# Design review: an antibody Fv against a tick carboxypeptidase inhibitor

The starting design is an antibody Fv modelled in complex with the carboxypeptidase inhibitor of Rhipicephalus bursa.

Target sequence: NECVSKGFGCLPQSDCPQEARLSYGGCSTVCCDLSKLTGCKGKGGECNPLDRQCKELQAESASCGKGQKCCVWLH

Starting design: VH: QITLKESGPTLVKPTQTLTLTCTFSGFSLSYPGVTYSWIRQPPGKALEWLASIWWDDDKINNPSLKSRLTVTKDTSKNQVVLTMTNMDPVDTATYYCARPSNIFVPGSGVGIWGQGTLVTVSS VL: DIQMTQSPSSLSTSVGDRVTITCRASQDIEDMLAWYQQKPGKAPKLLIYAADNLESGVASRFSGSGSGTDFTFTISSLQPEDVATYFCQQSTILGSTFGQGTKLEIK

Backbone model:
Amino acid sequence: NECVSKGFGCLPQSDCPQEARLSYGGCSTVCCDLSKLTGCKGKGGECNPLDRQCKELQAESASCGKGQKCCVWLH
Amino acid sequence: QITLKESGPTLVKPTQTLTLTCTFSGFSLSYPGVTYSWIRQPPGKALEWLASIWWDDDKINNPSLKSRLTVTKDTSKNQVVLTMTNMDPVDTATYYCARPSNIFVPGSGVGIWGQGTLVTVSS
Amino acid sequence: DIQMTQSPSSLSTSVGDRVTITCRASQDIEDMLAWYQQKPGKAPKLLIYAADNLESGVASRFSGSGSGTDFTFTISSLQPEDVATYFCQQSTILGSTFGQGTKLEIK
């Protein structure tokens, strides 16, 4: 999609502050500039249960809350 | 628009070391969450994943080849580099670099590919 | 190391037919599976990611299903331009593996 073609990501509205939102199409959600985010999602990660096998971004796991860790994936 | 282009030698002799460079344009290699992968395909055969490097320089190699492979990234040049030692005629293949279109989903696959470069290993 | 067993290795069928290709993983990979189309002389094209999500710009006749170890790729009505080789790929933190491929031809 256009958003990803430009090098950005699709995120739920609740995870993308308005200042980070972009008008590129292709997301069922919103197109988001990750460089304007903090915490796990700003580092390209996704919060997951502690027992999920993933590459953990340990410095960002605190932003996920209790019982979760920040995961990035092999694609 | 994101583009990827493989470059390097097209003919190497057995035992030599192959170095291939993937040059990216249209985005920064420091953009978080992205992996960059090297994948090869011998003529008429299946695709084989070789190695991947994350934006933060963490790496993973195909375990069947891992001692032969080194992958590095130079963000200032927008380049990802594969080095493969002790080349053999069975390593003759088209070599591709690739990255995902979408980084937020496990299993997202790699949607953006270079055109590939054929490397022939022959005495 | 996770093995991917793809079947069939080749398939010949008619325009308009439903095509089904399967991949089986040697261990549970959740939904971490992608499907690719590759035409001769070209790089692979991603069609389906995370088992059942259609990549942007890909025709709706392509679909995927499955989770865990058994996965299915379907073309609901084969078109002439779908002649290609199809691959599945798993990617987990243990590494990545492609299936052996399925060469699809028209009778």
């Amino acid at each position: 999609n256009e958003c990803v073609s430009k090098g950005f990501g699709c995120l739920p509205q609740s995870d993308c502050p308005q200042e980070a939102r972009l008008s590129y199409g292709g997301c069922s959600t919103v197109c988001c500039d990750l460089s304007k985010l903090t915490g796990c999602k700003g580092k390209g990660g996704e919060c997951n249960p502690l027992d999920r096998q993933c590459k953990e971004l340990q410095a960002e796991s605190a932003s996920c809350g209790k019982g979760q860790k920040c995961c990035v994936w092999l694609h | 628009q994101i583009t990827l282009k493989e470059s390097g030698p097209t003919l190497v002799k057995p035992t030599q070391t192959l170095t291939l460079t993937c040059t990216f344009s249209g985005f920064s290699l420091s953009y978080p969450g992205v992996t960059y992968s090297w994948i090869r395909q011998p003529p008429g055969k299946a695709l084989e994943w070789l190695a991947s490097i994350w934006w933060d320089d963490d790496k993973i190699n195909n375990p069947s080849l891992k001692s032969r492979l080194t992958v590095t990234k130079d963000t200032s040049k927008n380049q990802v580099v594969l080095t493969m030692t002790n080349m053999d005629p069975v390593d003759t293949a088209t070599y591709y670099c690739a990255r995902p279109s979408n980084i937020f989903v496990p299993g997202s696959g790699v949607g953006i590919w270079g055109q590939g470069t054929l490397v022939t290993v022959s005495s | 190391d996770i093995q991917m067993t793809q079947s069939p290795s080749s398939l010949s069928t008619s325009v308009g037919d439903r095509v089904t290709i399967t991949c089986r993983a040697s261990q549970d990979i959740e939904d971490m599976l992608a499907w690719y189309q590759q035409k001769p002389g070209k790089a692979p094209k991603l069609l389906i990611y995370a088992a059942d999500n259609l990549e942007s710009g890909v025709a709706s006749r392509f679909s995927g299903s499955g989770s865990g170890t058994d996965f299915t790729f379907t073309i609901s009505s084969l078109q002439p331009e779908d002649v290609a080789t199809y691959f599945c790929q798993q990617s987990t933190i243990l590494g990545s593996t492609f299936g052996q491929g399925t060469k699809l031809e028209i009778k």

HC and LC mark the antibody's heavy and light chains, and numbering runs sequentially along each chain. All structures and binding effects here are computed estimates that await experimental confirmation.

The Fv gathers around the target's C-terminal tail, V72 to H75, which meets HC W54, HC W55, HC P100, LC M32 and LC S91, among others. Nearby, HC D56 and HC D58 form salt bridges with target K55, and LC E30 pairs with target R52. HC Y31 and HC F104 cover a second, largely nonpolar patch at target F8, G9, L11 and L34.

Each trial makes one substitution in the baseline, meaning the best design so far, and is compared with it.

## Trial 1: LC S56→E

LC S56→E, in CDR-L2, is neither favored nor disfavored by the calculation. The serine touches target N1 and hydrogen-bonds to its backbone, whereas the glutamate finds no lasting partner. This contact at the target's N-terminus therefore appears to contribute little. The baseline stays as it is.

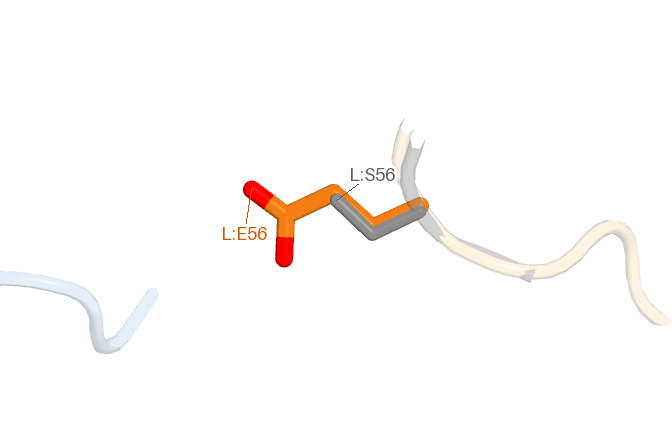
LC S56→E, with the old binder laid onto the new pose, shows the old side chain in gray and the new in orange; target residues, blue in close-ups, are too distant to appear here. Dashes in these pictures mark polar contacts in a single prediction; the text counts only contacts that most of the models share.

## Trial 2: HC W55→Y

The calculation is indifferent to HC W55→Y in CDR-H2. Tryptophan lies against target L57 and V72, while the smaller tyrosine reaches only L57. The neighboring HC W54 loses its hydrogen bond to the backbone of target W73, but HC Y31 gains one to that of target G42. The changes may offset each other, and tyrosine is not adopted.

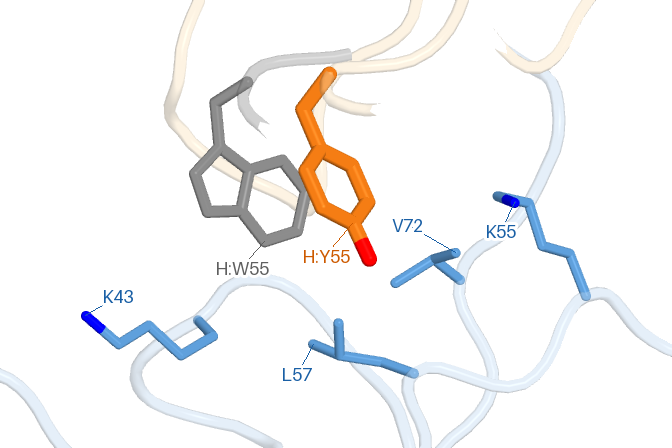
HC W55→Y beside target K43, K55, L57 and V72.

## Trial 3: HC Y31→N

HC Y31→N, in CDR-H1, comes out level with the baseline and is not kept. Tyrosine rests on target F8 and L34 and hydrogen-bonds to the L34 backbone. Asparagine bonds to the backbone of target G7 instead, while HC G33 gains a main-chain hydrogen bond with target K43. These polar contacts plausibly make up for the missing ring.

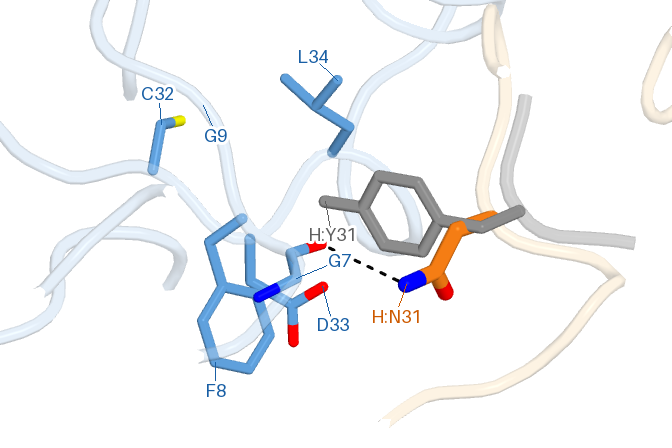
HC Y31→N with target G7, F8, G9 and C32 through L34.

## Trial 4: HC W55→V

HC W55→V is slightly favored by the calculation. Valine keeps the contact with target L57 and gives up target V72, which HC W54 picks up while losing its packing against target W73. HC G33 also gains a main-chain hydrogen bond with target K43. A large ring seems unnecessary here, and a compact side chain may let its neighbors settle differently. The valine enters the baseline.

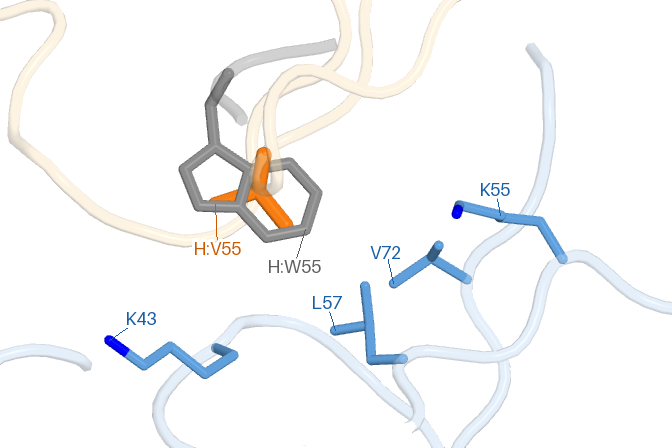
HC W55→V near target K43, K55, L57 and V72.

## Trial 5: HC Y31→I

The calculation slightly disfavors HC Y31→I, so tyrosine stays. Its contacts with target F8, L34 and S35, including the hydrogen bond to the L34 backbone, give way to packing against target G7 alone. Asparagine also lacks the ring, but it can hydrogen-bond through its side chain. Isoleucine cannot, which may explain the small penalty, although the two trials start from different baselines.

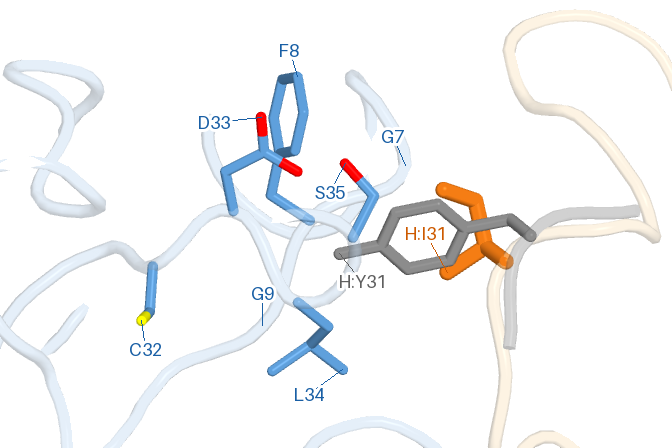
HC Y31→I with target G7 through G9 and C32 through S35.

## Trial 6: HC P100→Y

HC P100→Y, in CDR-H3, makes no appreciable difference to the calculation. Proline touches target H75, and tyrosine extends that contact to L74. Meanwhile, HC I60 loses target L74, and the HC V105 backbone loses its hydrogen bond to target H75. The added bulk seems to redistribute contacts around the tail without a net gain, and proline remains.

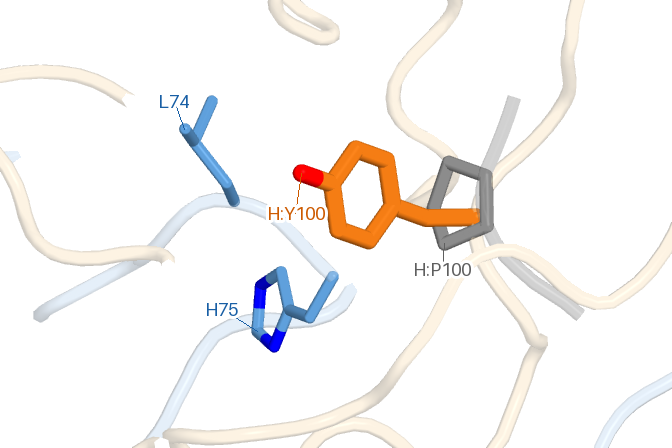
HC P100→Y next to target L74 and H75.

## Trial 7: HC G33→Q

With HC G33→Q in CDR-H1, the calculation shows no preference. Glycine makes a main-chain hydrogen bond with target K43. Glutamine instead bonds to the backbone of target G42 and lies along K43 and G44. The adjacent HC P32 loses target L34, S35 and G42, which may cancel any benefit. Glycine is retained.

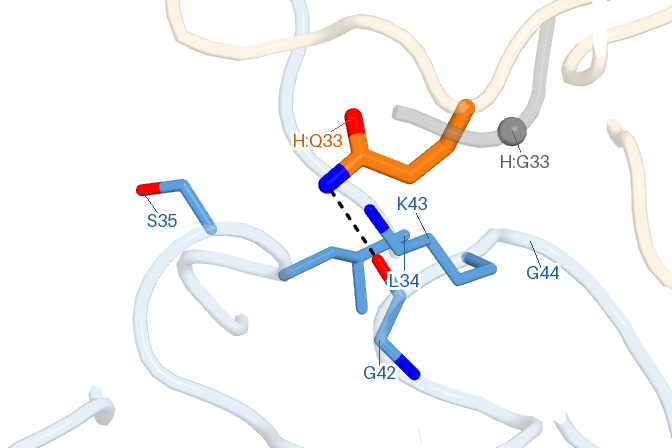
HC G33→Q among target L34, S35, G42, K43 and G44.

## Trial 8: LC S96→Y

LC S96→Y, in CDR-L3, is favored by the calculation. Serine only grazes target L74, whereas tyrosine lies against both L74 and H75 and hydrogen-bonds to the L74 backbone. HC T35 and HC S52 also close in on that leucine, with HC T35 bonding to its backbone.

Tyrosine probably suits this site because its ring fills space beside the tail while its hydroxyl can satisfy a main-chain polar group. Some CDR-H1 contacts with target G42 and K43 are lost, apparently at lesser cost. The substitution is carried forward alongside HC V55.

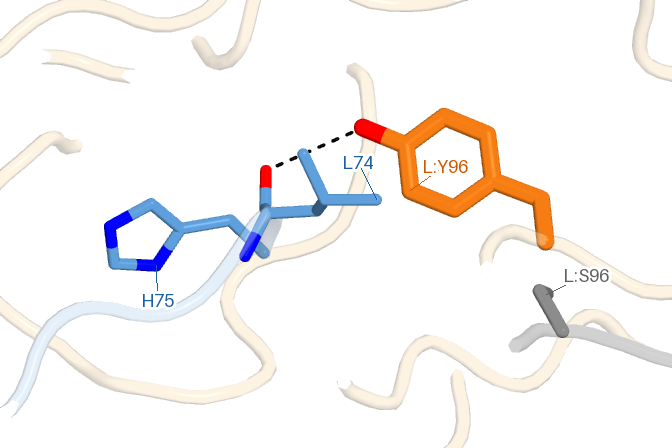
LC S96→Y beside target L74 and H75.

## Trial 9: HC W54→M

The calculation disfavors HC W54→M in CDR-H2. In the current baseline, tryptophan spans target K55, V72, W73 and L74. Methionine keeps the tail contacts but misses K55. HC T35 also shifts its hydrogen bond from the backbone of target L74 to that of W73, and HC S52 loses target L74. A flexible side chain may support this arrangement less well than a rigid indole, and tryptophan stays.

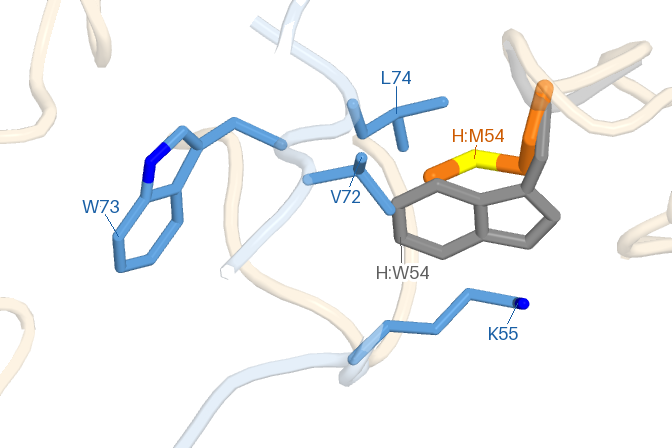
HC W54→M with target K55, V72, W73 and L74.

## Trial 10: LC S91→A

LC S91→A, in CDR-L3, leaves the computed outcome essentially unchanged. Alanine still touches target H75 but has no hydroxyl to bond to its backbone. That bond looks dispensable, perhaps because other residues, including LC Y96, already hold the tail. The baseline keeps serine.

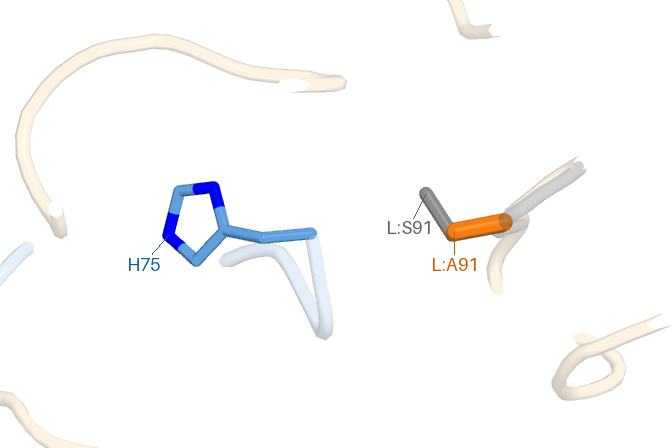
LC S91→A next to target H75.

## Trial 11: HC W54→I

HC W54→I is disfavored by the calculation and set aside. Isoleucine reaches target K55 and V72 but not W73 or L74. The hydrogen bond from HC T35 to target L74 disappears, as does the salt bridge between HC D56 and target K55, although that aspartate finds target K43 instead. Hydrophobic character alone seems insufficient without tryptophan's reach.

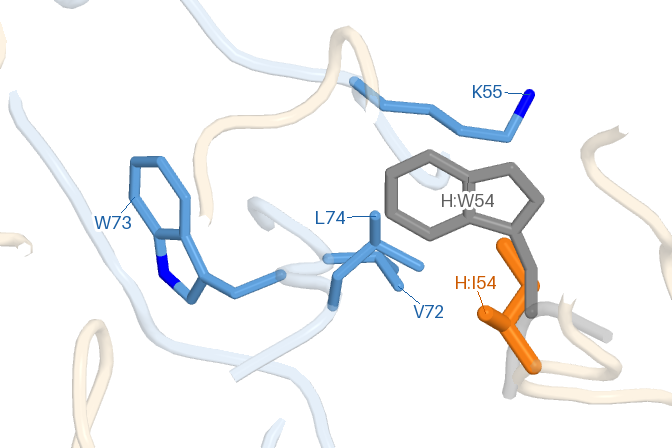
HC W54→I near target K55, V72, W73 and L74.

## Trial 12: HC W54→F

For HC W54→F, the calculation disfavors the change. Phenylalanine retains target K55, V72 and L74 but loses W73, and both HC T35 and HC S52 lose touch with target L74. Methionine, isoleucine and phenylalanine all disturb the same contacts around this leucine, suggesting that the full indole helps position the tail for its neighbors. The baseline is unchanged.

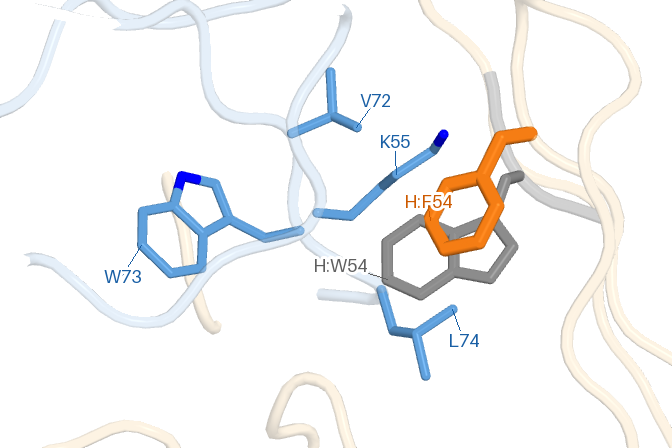
HC W54→F alongside target K55, V72, W73 and L74.

## Trial 13: HC S108→G

The calculation favors HC S108→G in CDR-H3. Both residues only brush target H75, so direct contact does not explain the result. The gains appear elsewhere in the loop, where HC I103 meets target F8 and HC F104 extends to target C32 and L37. Glycine permits backbone angles that serine adopts less readily, and it may let the loop fit the nonpolar patch more closely. It joins HC V55 and LC Y96 in the baseline.

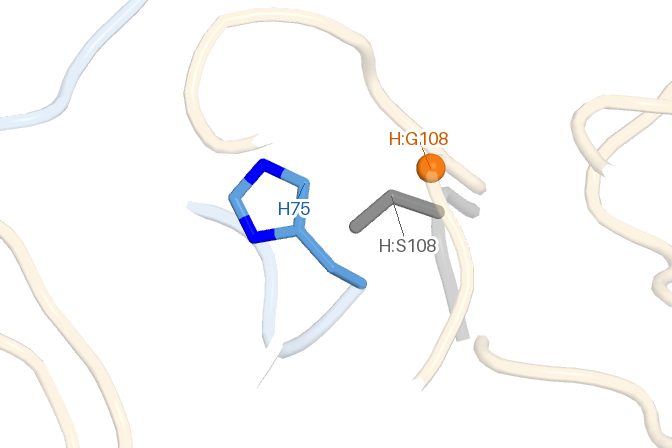
HC S108→G near target H75.

## Trial 14: HC V105→L

HC V105→L, in CDR-H3, is about equal to the baseline in the calculation. Either residue hydrogen-bonds to target H75 through its own backbone, so the longer side chain adds no evident contact. A few neighboring interactions lapse without a clear penalty, and valine remains.

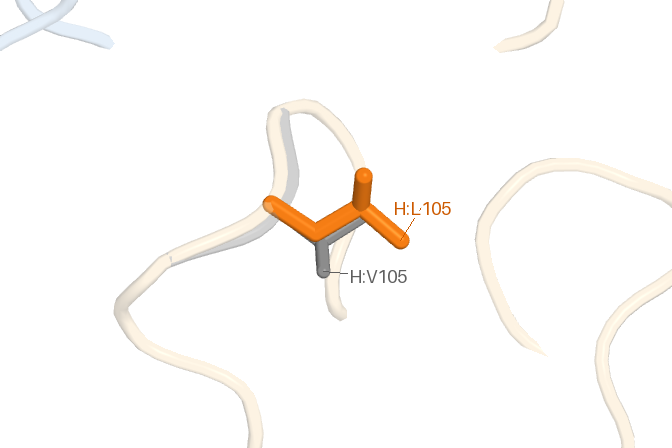
HC V105→L, with no target residue near enough to be drawn.

## Trial 15: HC F104→G

HC F104→G, in CDR-H3, is disfavored by the calculation. Phenylalanine covers target G9, L11, C32, L34 and L37, while glycine offers only a backbone hydrogen bond to target H75. HC I103 also loses target F8 and L34. The likely cost is uncovering the leucine-rich patch, so phenylalanine is kept.

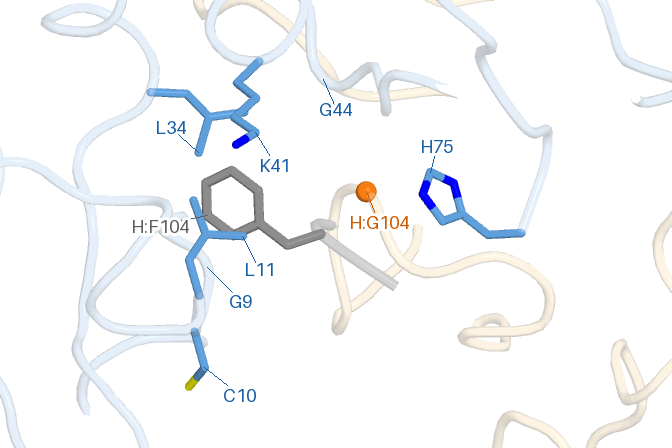
HC F104→G with target residues including G9, L11, L34 and H75.

## Trial 16: HC W54→K

The calculation strongly disfavors HC W54→K, and it is not adopted. Tryptophan bridges target K55 and the tail, but the lysine variant cannot be placed reliably, so its contacts are unknown. A plausible explanation is that losing the indole is compounded by putting a positive charge beside target K55 and the nonpolar V72 and L74.

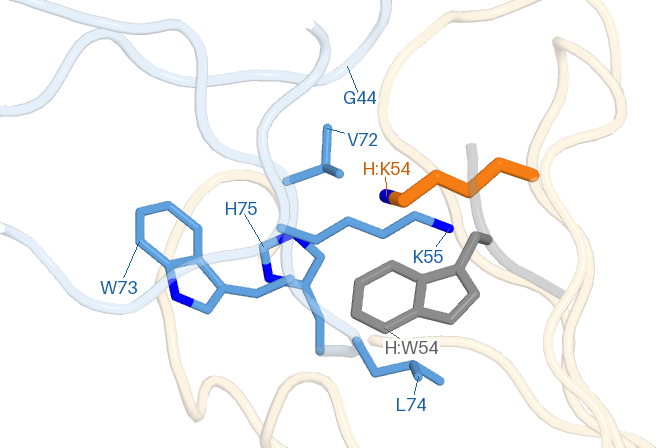
HC W54→K with target G44, K55 and V72 through H75.

## Trial 17: HC F104→R

HC F104→R is heavily disfavored by the calculation. Arginine leaves the nonpolar patch that phenylalanine covers, forming a salt bridge with target D15, hydrogen-bonding to the backbones of target K41 and G45, and touching G44. The Fv shifts on the target, and HC Y31 loses target F8 and D33. The new polar contacts apparently cannot replace the buried ring, and the baseline stands.

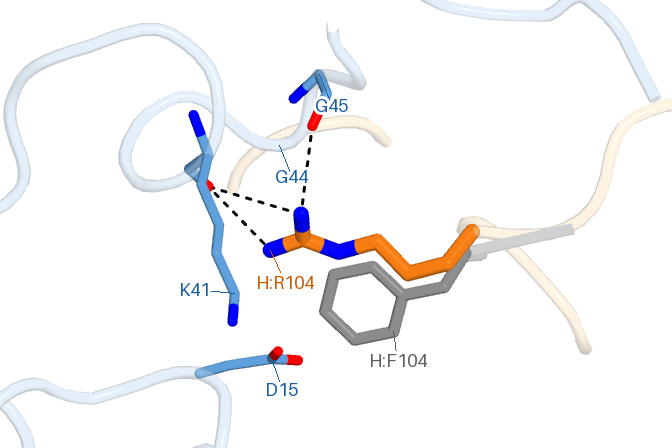
HC F104→R, with the old binder laid onto the new pose, beside target D15, K41, G44 and G45.

## The resulting design: HC W55→V, HC S108→G and LC S96→Y

The best design overall carries these three substitutions. The calculation strongly favors it over the start and predicts its interface with confidence.

Final design: VH: QITLKESGPTLVKPTQTLTLTCTFSGFSLSYPGVTYSWIRQPPGKALEWLASIWVDDDKINNPSLKSRLTVTKDTSKNQVVLTMTNMDPVDTATYYCARPSNIFVPGGGVGIWGQGTLVTVSS VL: DIQMTQSPSSLSTSVGDRVTITCRASQDIEDMLAWYQQKPGKAPKLLIYAADNLESGVASRFSGSGSGTDFTFTISSLQPEDVATYFCQQSTILGYTFGQGTKLEIK

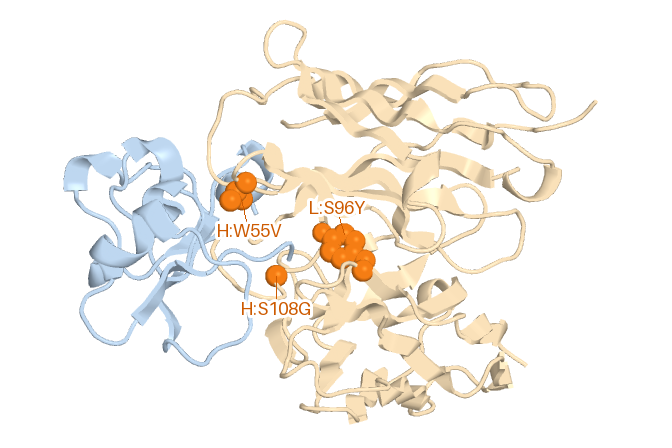
The whole final complex, with the target in pale blue, the binder in pale orange and the side chains that differ from the start as orange spheres.

## What this target wants from a binder

The predictions favor enclosing the target's tail with aromatic side chains and hydrogen bonds to its backbone. Tryptophan is preferred at HC 54 over every replacement tried, and tyrosine at LC 96 supplies both packing and a hydrogen bond at target L74. HC D56, HC D58 and LC E30 complement target K55 and R52, although no trial tests those acidic residues directly.

At the patch around target L11, L34 and L37, the predictions favor a large nonpolar side chain, phenylalanine, at HC 104. Glycine at HC 108 appears to help the loop present it. Compact valine has a slight advantage at HC 55, and HC 31 seems best served by a side chain that can hydrogen-bond.

The hydrogen bonds from LC S56 and LC S91 look dispensable, and the larger residues tried at HC 33, HC 100 and HC 105 bring no predicted gain. The changes to avoid are shrinking HC W54 or HC F104 and, above all, replacing either with a positively charged residue, which carries the largest predicted cost to binding.